Client: The target is the Drosophila melanogaster Nuclear RNA export factor 2, Panoramix fusion.

Target sequence: SQAEEDSLDVKDHKLLLFQEVTGLISTWVTSIVEEADWDFERALKLFIQKNADHEIPDLAFAKLGSHMNTVNLSKADKRSLAVARAELVLEQIQQKAN

Starting nanobody: QVQLVESGGGLVQPGGSLRLSCAASGFSLRRNDMSWVRQAPGEGFEWVSSIYRSGETKDGDSAKGRFTTSRDDAKNTLYLQMSNLQPEDTGVYYCATSEKIGGVDVLFSWGQGTQVTVSS

Modelled complex:
């Protein structure tokens, strides 16, 4: 097939990358990405909003730091890092600076 | 394992220059996209620039005209040449591996950062 925009492979990649950015467990990743209608920018905005509204429990950040961090992180630091990553990606999208 | 170590930060006066280095190990810079980001005290992270495996670079608004991103594939080291530094440039600078998705750079592996302080 020559034209499959949001194939299962594309959706799987979006979920994996969203999880890598946020560190959220899969149920939270899927819920937010689906609510955003698989629009990555919208998903980031929803994540930031839900976190600011205290809708995301600390336990949801269980995937952050796996294999990628050289710095010891507390639970509070993991949430803060996830938000920082999301904000950084969103800034780039909004500036169109890539 | 992938490791990134930033260095070259320090105290500099307004108008001054610094060159930051990012030594990479566990992977080859020439086959990866890379980015520089920074964080001022009490602020969020700001994207500074990216360099792609093609050698092309993209600069964030704050870096345009003042900062140059480059790499030395033989030394597996990424550089950020900063000029005309101002107090607003103060912060911790990080290098990171990145991947372009939907036209934006998503950061994955980060270094520990190097402090840049611009003050009289």
């Amino acid at each position: 097939s020559q034209a499959e925009e949001d194939s299962l492979d594309v959706k799987d990649h979006k979920l994996l990358l969203f999880q890598e950015v946020t560190g959220l467990i899969s149920t939270w990743v899927t819920s937010i990405v689906e609510e955003a209608d698989w629009d990555f920018e919208r998903a980031l905005k929803l994540f930031i909003q839900k976190n600011a509204d205290h809708e995301i429990p600390d336990l949801a950040f269980a995937k952050l730091g796996s294999h990628m961090n050289t710095v010891n992180l507390s639970k509070a630091d993991k949430r803060s890092l996830a938000v920082a990553r999301a904000e950084l990606v969103l800034e780039q999208i909004q500036q169109k600076a890539n | 394992q992938v490791q990134l170590v930033e260095s070259g930060g320090g105290l500099v006066q307004p108008g001054g220059s610094l060159r930051l280095s990012c030594a990479a190990s566990g992977f080859s810079l020439r086959r990866n996209d890379m980015s520089w980001v920074r964080q001022a005290p009490g602020e969020g992270f700001e994207w500074v620039s990216s360099i792609y495996r093609s050698g092309e670079t993209k600069d964030g608004d704050s870096a345009k005209g003042r900062f140059t991103t480059s790499r030395d594939d033989a030394k597996n080291t990424l550089y950020l040449q900063m000029s005309n530094l101002q107090p607003e440039d103060t912060g911790v600078y990080y290098c990171a591996t990145s991947e372009k998705i939907g036209g934006v750079d998503v950061l994955f592996s980060w270094g520990q950062g190097t402090q840049v302080t611009v003050s009289s």

Consultant: Every structure and effect here is computed, and none is confirmed by experiment.

Client: Numbering sequentially along each chain, is leucine in place of the nanobody's Lys58 deleterious to binding?

Consultant: Yes, it is predicted to be deleterious. Neither this CDR2 variant nor the starting design, our reference, docks convincingly, so no contact explains the loss.

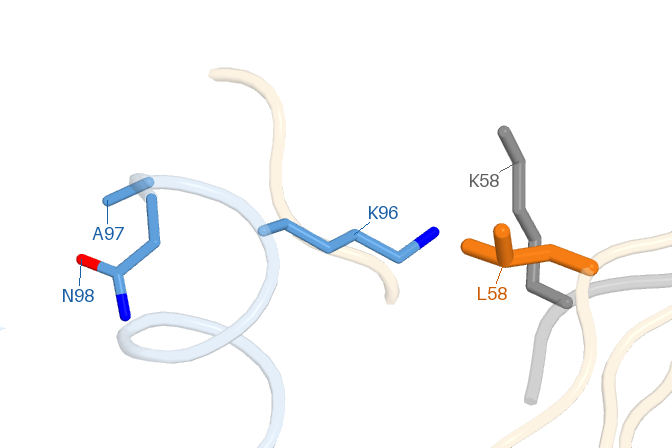
Leucine in place of Lys58 near target Lys96, with old side chains gray, new ones orange and target residues blue. The close-ups each come from a single predicted structure, whose polar contacts are dashed; only those that persist from model to model count as bonds in the text.

Client: Tighter or looser binding with tryptophan in place of Arg31, threonine in place of Ser54 and arginine in place of Val104?

Consultant: Looser, by prediction. The replacements span all three CDR loops, and the nanobody still finds no reliable position.

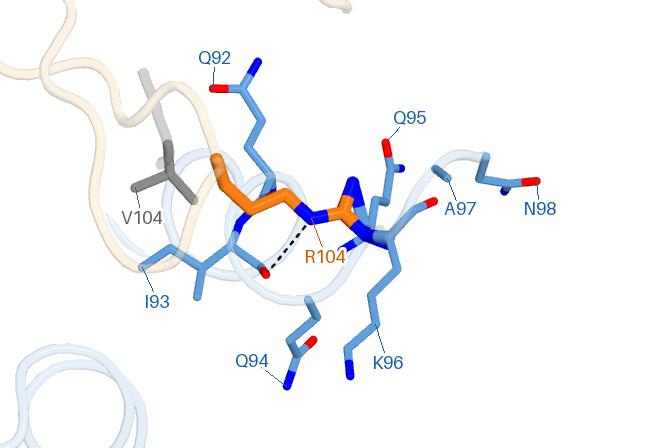
Arginine in place of Val104, near target Gln92, Ile93 and Lys96.

Client: Would ordering leucine in place of Lys100, glutamate in place of Val104 and phenylalanine in place of Leu107 give me a better binder?

Consultant: No, a worse one is expected. CDR3 trades a positive charge for a negative one, with no trustworthy interface to interpret.

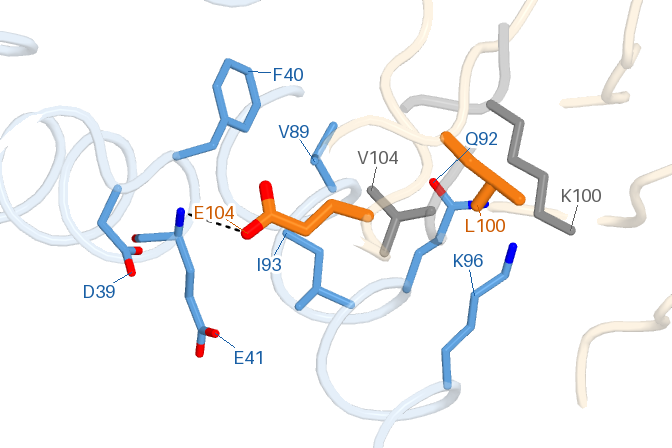
Leucine in place of Lys100 and glutamate in place of Val104, with target Phe40, Glu41 and Lys96.

Client: Is binding worse or better with glutamate in place of Lys58, tyrosine in place of Val106 and glutamine in place of Phe108?

Consultant: Worse, as modelled. Docking remains uncertain, and the three effects cannot be separated.

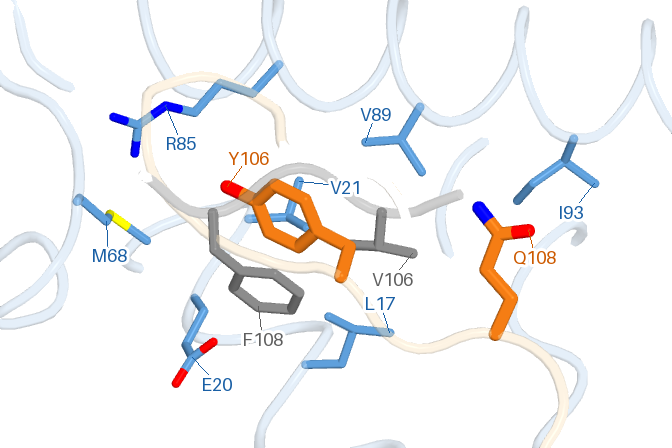
Tyrosine in place of Val106 and glutamine in place of Phe108, near target Leu17, Glu20 and Val89.

Client: Which direction does affinity move with leucine in place of Tyr52, asparagine in place of Gly103 and tyrosine in place of Ser109?

Consultant: Downward, in the prediction. CDR2 loses an aromatic ring and CDR3 gains one, without any dependable contacts emerging.

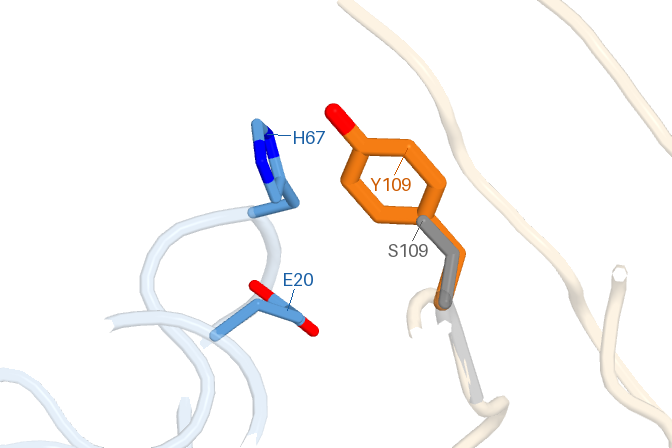
Tyrosine in place of Ser109 near target Glu20 and His67, with the old binder overlaid on the new pose.

Client: Is threonine in place of both Glu99 and Asp105 deleterious?

Consultant: Yes, the pair is computed to be deleterious. CDR3 loses two negative charges, but the binding mode stays unresolved.

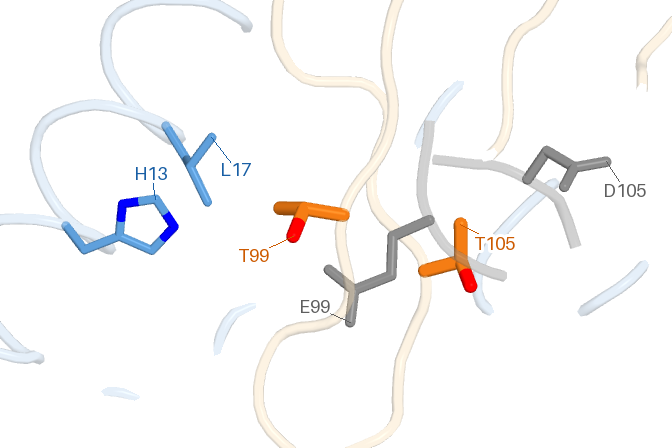
Threonine in place of Glu99 and Asp105 near target His13 and Leu17, with the old binder overlaid on the new pose.

Client: Tighter or looser with leucine in place of Gly103, asparagine in place of Asp105 and threonine in place of Val106?

Consultant: Predicted looser. This CDR3 variant also lacks a credible placement, leaving the cause open.

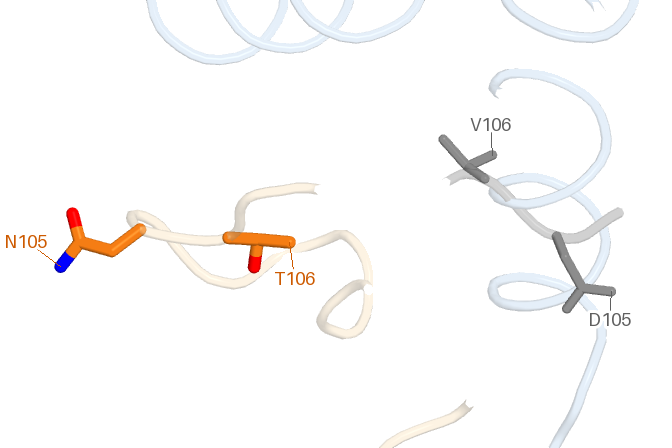
Asparagine in place of Asp105 and threonine in place of Val106, with the old binder overlaid on the new pose.

Client: Would ordering glycine in place of Asp59 give me a better binder?

Consultant: No, a roughly equivalent one is expected. Removing this CDR2 side chain leaves docking unsettled, and we keep the reference.

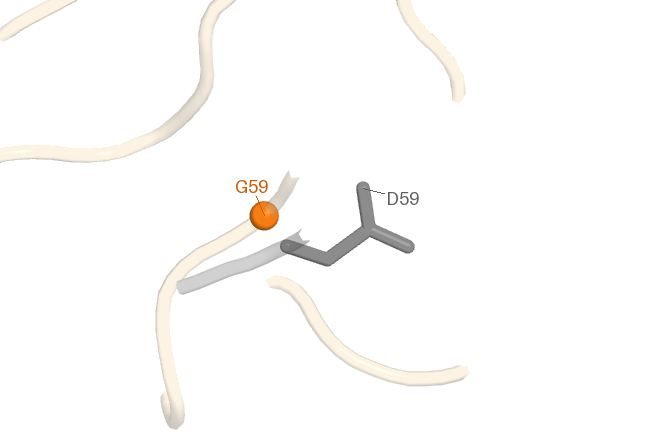
Glycine in place of Asp59, with no target residue close enough to draw.

Client: Is binding worse or better with leucine in place of Tyr52 and proline in place of Ile101?

Consultant: Predicted worse. Proline restricts the CDR3 backbone, but without a believable complex I cannot blame either replacement.

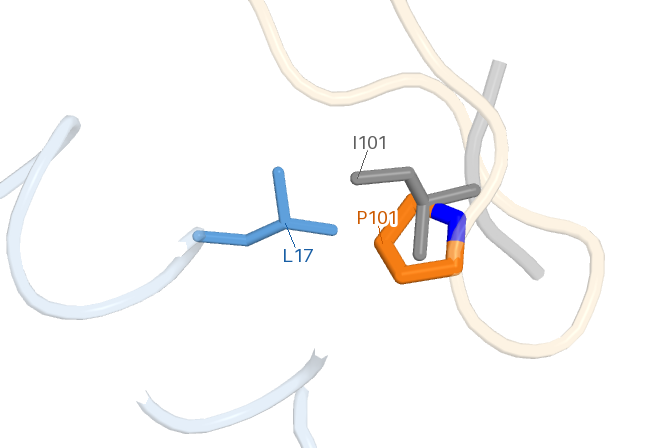
Proline in place of Ile101, near target Leu17.

Client: Where does affinity go with glycine in place of Lys100, proline in place of Val104 and asparagine in place of Asp105?

Consultant: Downward, as computed. These alter the flexibility and charges of CDR3, yet no clear interface forms.

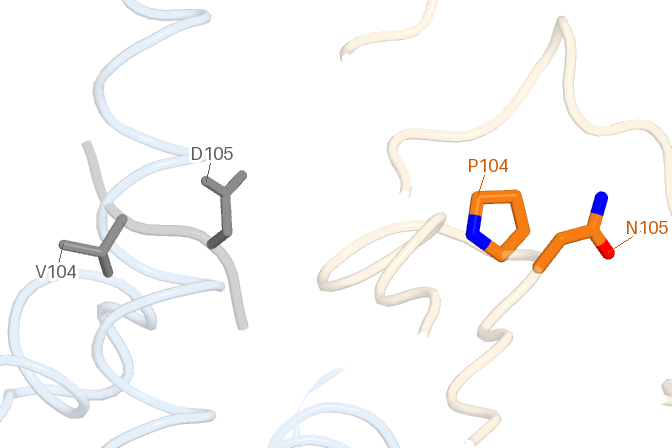
Proline in place of Val104 and asparagine in place of Asp105, with the old binder overlaid on the new pose.

Client: Is it deleterious to put glutamine in place of Ile101 and isoleucine in place of Phe108?

Consultant: No, it is predicted to be advantageous, and this becomes the reference. A defined complex now appears, with CDR3 against the target's helices. The nanobody's Gln101 rests on target Leu17 and Phe40, and its Ile108 on target Glu20. Glutamine may suit a partly exposed site, and isoleucine may fit more easily than a ring, though this trial isolates neither.

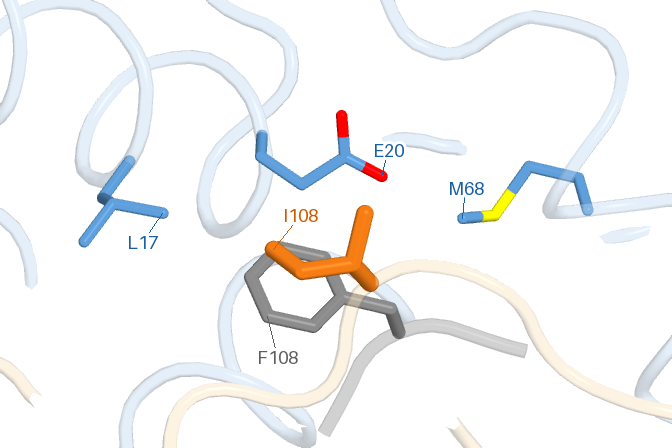
Isoleucine in place of Phe108, beside target Leu17, Glu20 and Met68.

Client: Tighter or looser with aspartate in place of Gly103?

Consultant: Much tighter, by prediction, so it joins the reference. This CDR3 position hydrogen-bonds through its backbone to target Lys96 both before and after, while the nanobody's framework Trp47 gains a backbone hydrogen bond to target Glu91. Aspartate might steady the loop or favor the lysine's positive charge, but no salt bridge appears, and the contacts hardly explain so large a gain.

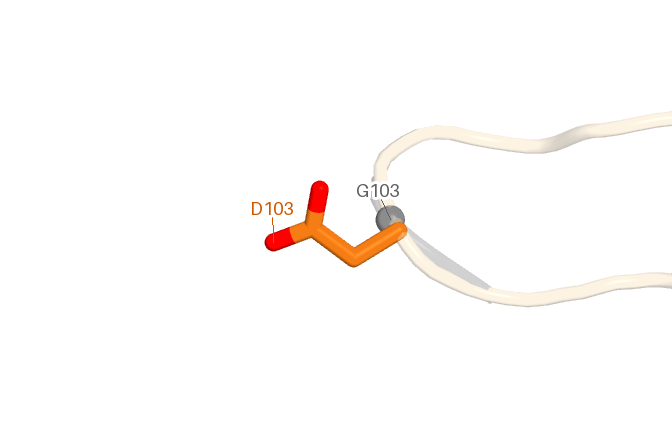
Aspartate in place of Gly103, with no target residue drawn.

Client: Would ordering threonine in place of Glu99, aspartate in place of Gly102 and proline in place of Leu107 give me a better binder?

Consultant: Yes, a better one is expected, and all three enter the reference. In CDR3, Thr99 sits against target Leu17, where glutamate only grazed His13 and Leu17. Asp102 meets target Ile93, where glycine had no lasting contact. Pro107 lies on target Leu88, replacing leucine's backbone hydrogen bond to Arg85.

The nanobody also shifts. Its Phe45 reaches target Arg85, its Gln101 hydrogen-bonds to His13, and its Lys58 nears the similarly charged Lys96. Its Glu46 leaves an unfavorable spot beside target Glu91, while its Trp47 and Asp61 lose backbone hydrogen bonds to Glu91 and Gln95. Closer packing plausibly outweighs those lost bonds.

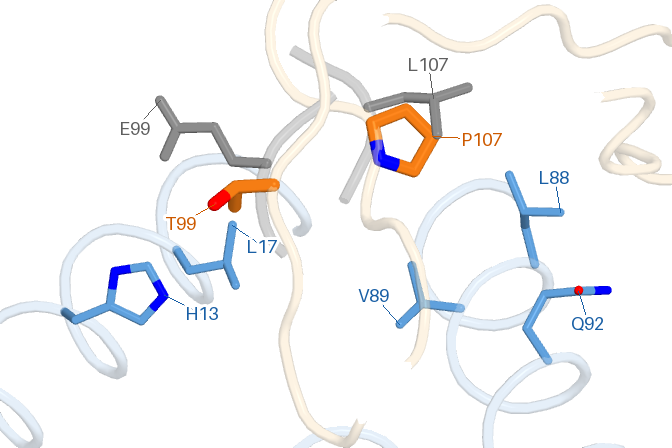
Threonine in place of Glu99 and proline in place of Leu107, with target His13, Leu17 and Leu88.

Client: Is binding worse or better with valine in place of Pro107?

Consultant: Far worse, as modelled. Valine makes a backbone hydrogen bond to target Arg85, as leucine did, but gives up the contact with Leu88, and the nanobody's Asp102 comes off target Ile93. Since valine is hydrophobic too, I infer that proline's ring matters by shaping the loop.

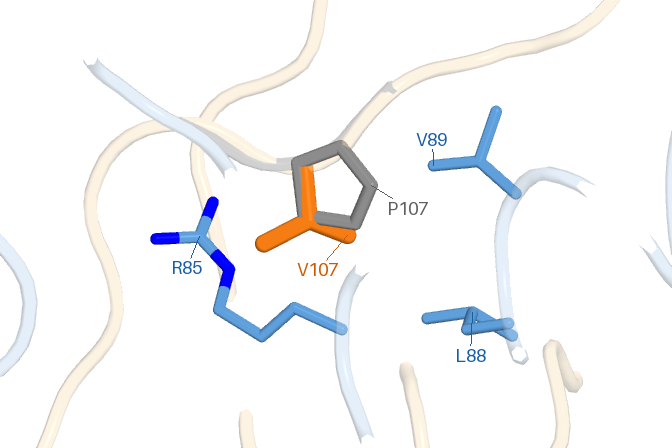
Valine in place of Pro107, near target Arg85, Leu88 and Val89.

Client: Which direction does affinity move with glutamate in place of Lys58?

Consultant: Predicted affinity stays about put, and so does the reference. A like-charge pairing with target Lys96 becomes a salt bridge, and the nanobody's Gln112 picks up target Asn69. The bridge may earn little because both charges are already well satisfied by water.

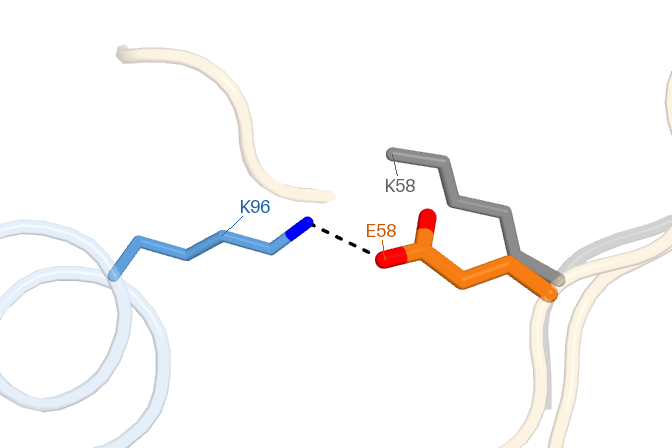
Glutamate in place of Lys58, beside target Lys96.

Client: Is it deleterious to put leucine in place of Lys58, tyrosine in place of Thr99 and glycine in place of Pro107?

Consultant: Yes, severely so in the prediction. The complex loses its definition, so the former contacts of Thr99 with target Leu17 and Pro107 with target Leu88 cannot be traced. Glycine may slacken the loop and tyrosine may crowd it, but their shares are unknown.

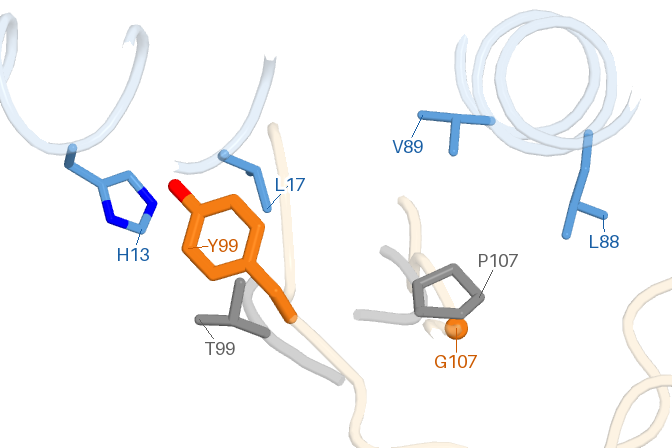
Tyrosine in place of Thr99 and glycine in place of Pro107, overlaid on the earlier pose near target Leu17 and Leu88.

Client: Tighter or looser with tyrosine in place of Asp102, glutamine in place of Val106 and phenylalanine in place of Ile108?

Consultant: Far looser, as computed, with no dependable docking left. In the reference, Asp102 touches target Ile93, Val106 bridges target Leu17 and Val89, and Ile108 covers target Leu17 and Glu20. Two bulky rings and a polar amide probably suit this largely hydrophobic surface poorly.

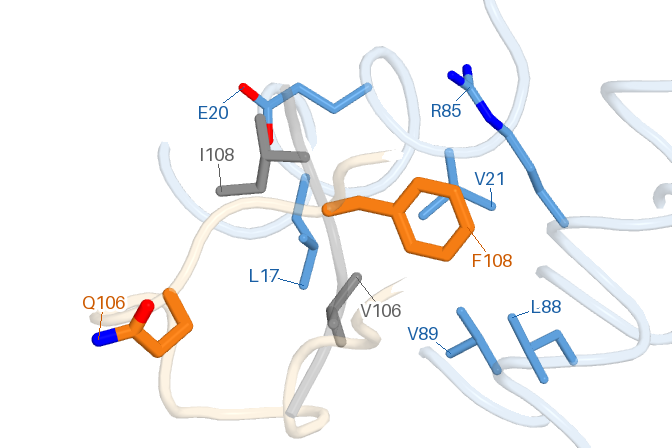
Glutamine in place of Val106 and phenylalanine in place of Ile108, near target Leu17, Glu20 and Val89.

Client: Would ordering serine in place of both Thr99 and Asp103, with leucine in place of Val104, give me a better binder?

Consultant: No, a worse one is expected. Ser99 keeps target Leu17 and adds a hydrogen bond to His13, but Ser103 merely brushes target Gln92, losing aspartate's backbone bond and packing with Lys96. Leu104 touches target Val89 and Ile93, where valine covered Gln92, Ile93 and Lys96.

As the nanobody shifts, its Gln101 loses the bond to target His13, its Asp102 leaves Ile93, and its Glu46 approaches Glu91 again. New contacts with target Lys14 and Gln95 apparently fail to compensate for the weakened hold around Lys96.

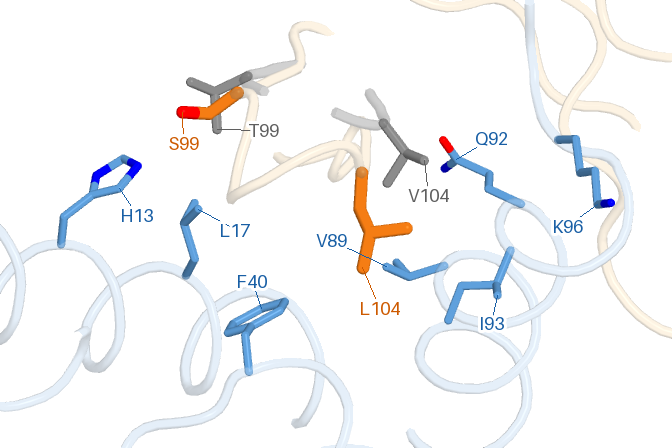
Serine in place of Thr99 and leucine in place of Val104, with target His13, Leu17, Val89 and Ile93.

Client: Which design is best overall?

Consultant: The reference carrying Thr99, Gln101, Asp102, Asp103, Pro107 and Ile108, which has a confidently modelled interface and is predicted to bind far better than the start.

Its sequence: QVQLVESGGGLVQPGGSLRLSCAASGFSLRRNDMSWVRQAPGEGFEWVSSIYRSGETKDGDSAKGRFTTSRDDAKNTLYLQMSNLQPEDTGVYYCATSTKQDDVDVPISWGQGTQVTVSS

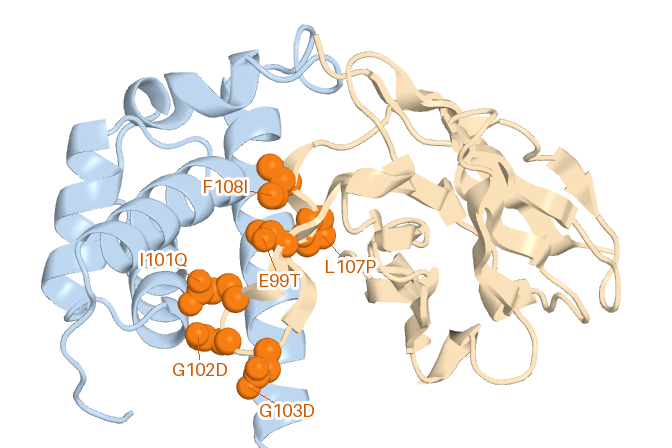
The final complex, with target pale blue, binder pale orange and changed side chains as orange spheres.

Client: What does this target want from a binder?

Consultant: The predictions favor a CDR3 laid across its helices with compact side chains: Thr99, Val106 and Ile108 around target Leu17, and Val104 against target Gln92, Ile93 and Lys96. They also favor Gln101 hydrogen-bonding to target His13, and Asp102 beside target Ile93. The nanobody's framework adds hydrophobic cover, with Val37, Phe45 and Trp110 on target Leu88, and Trp47 on target Gln92.

Single replacements give the clearest support to aspartate at nanobody position 103, by target Lys96, and a rigid proline at 107, on target Leu88. Avoid giving up either, and expect little from a salt bridge at 58. Large aromatics at 99, 102 and 108, or a polar residue at 106, also look unfavorable, though those appear only in combinations.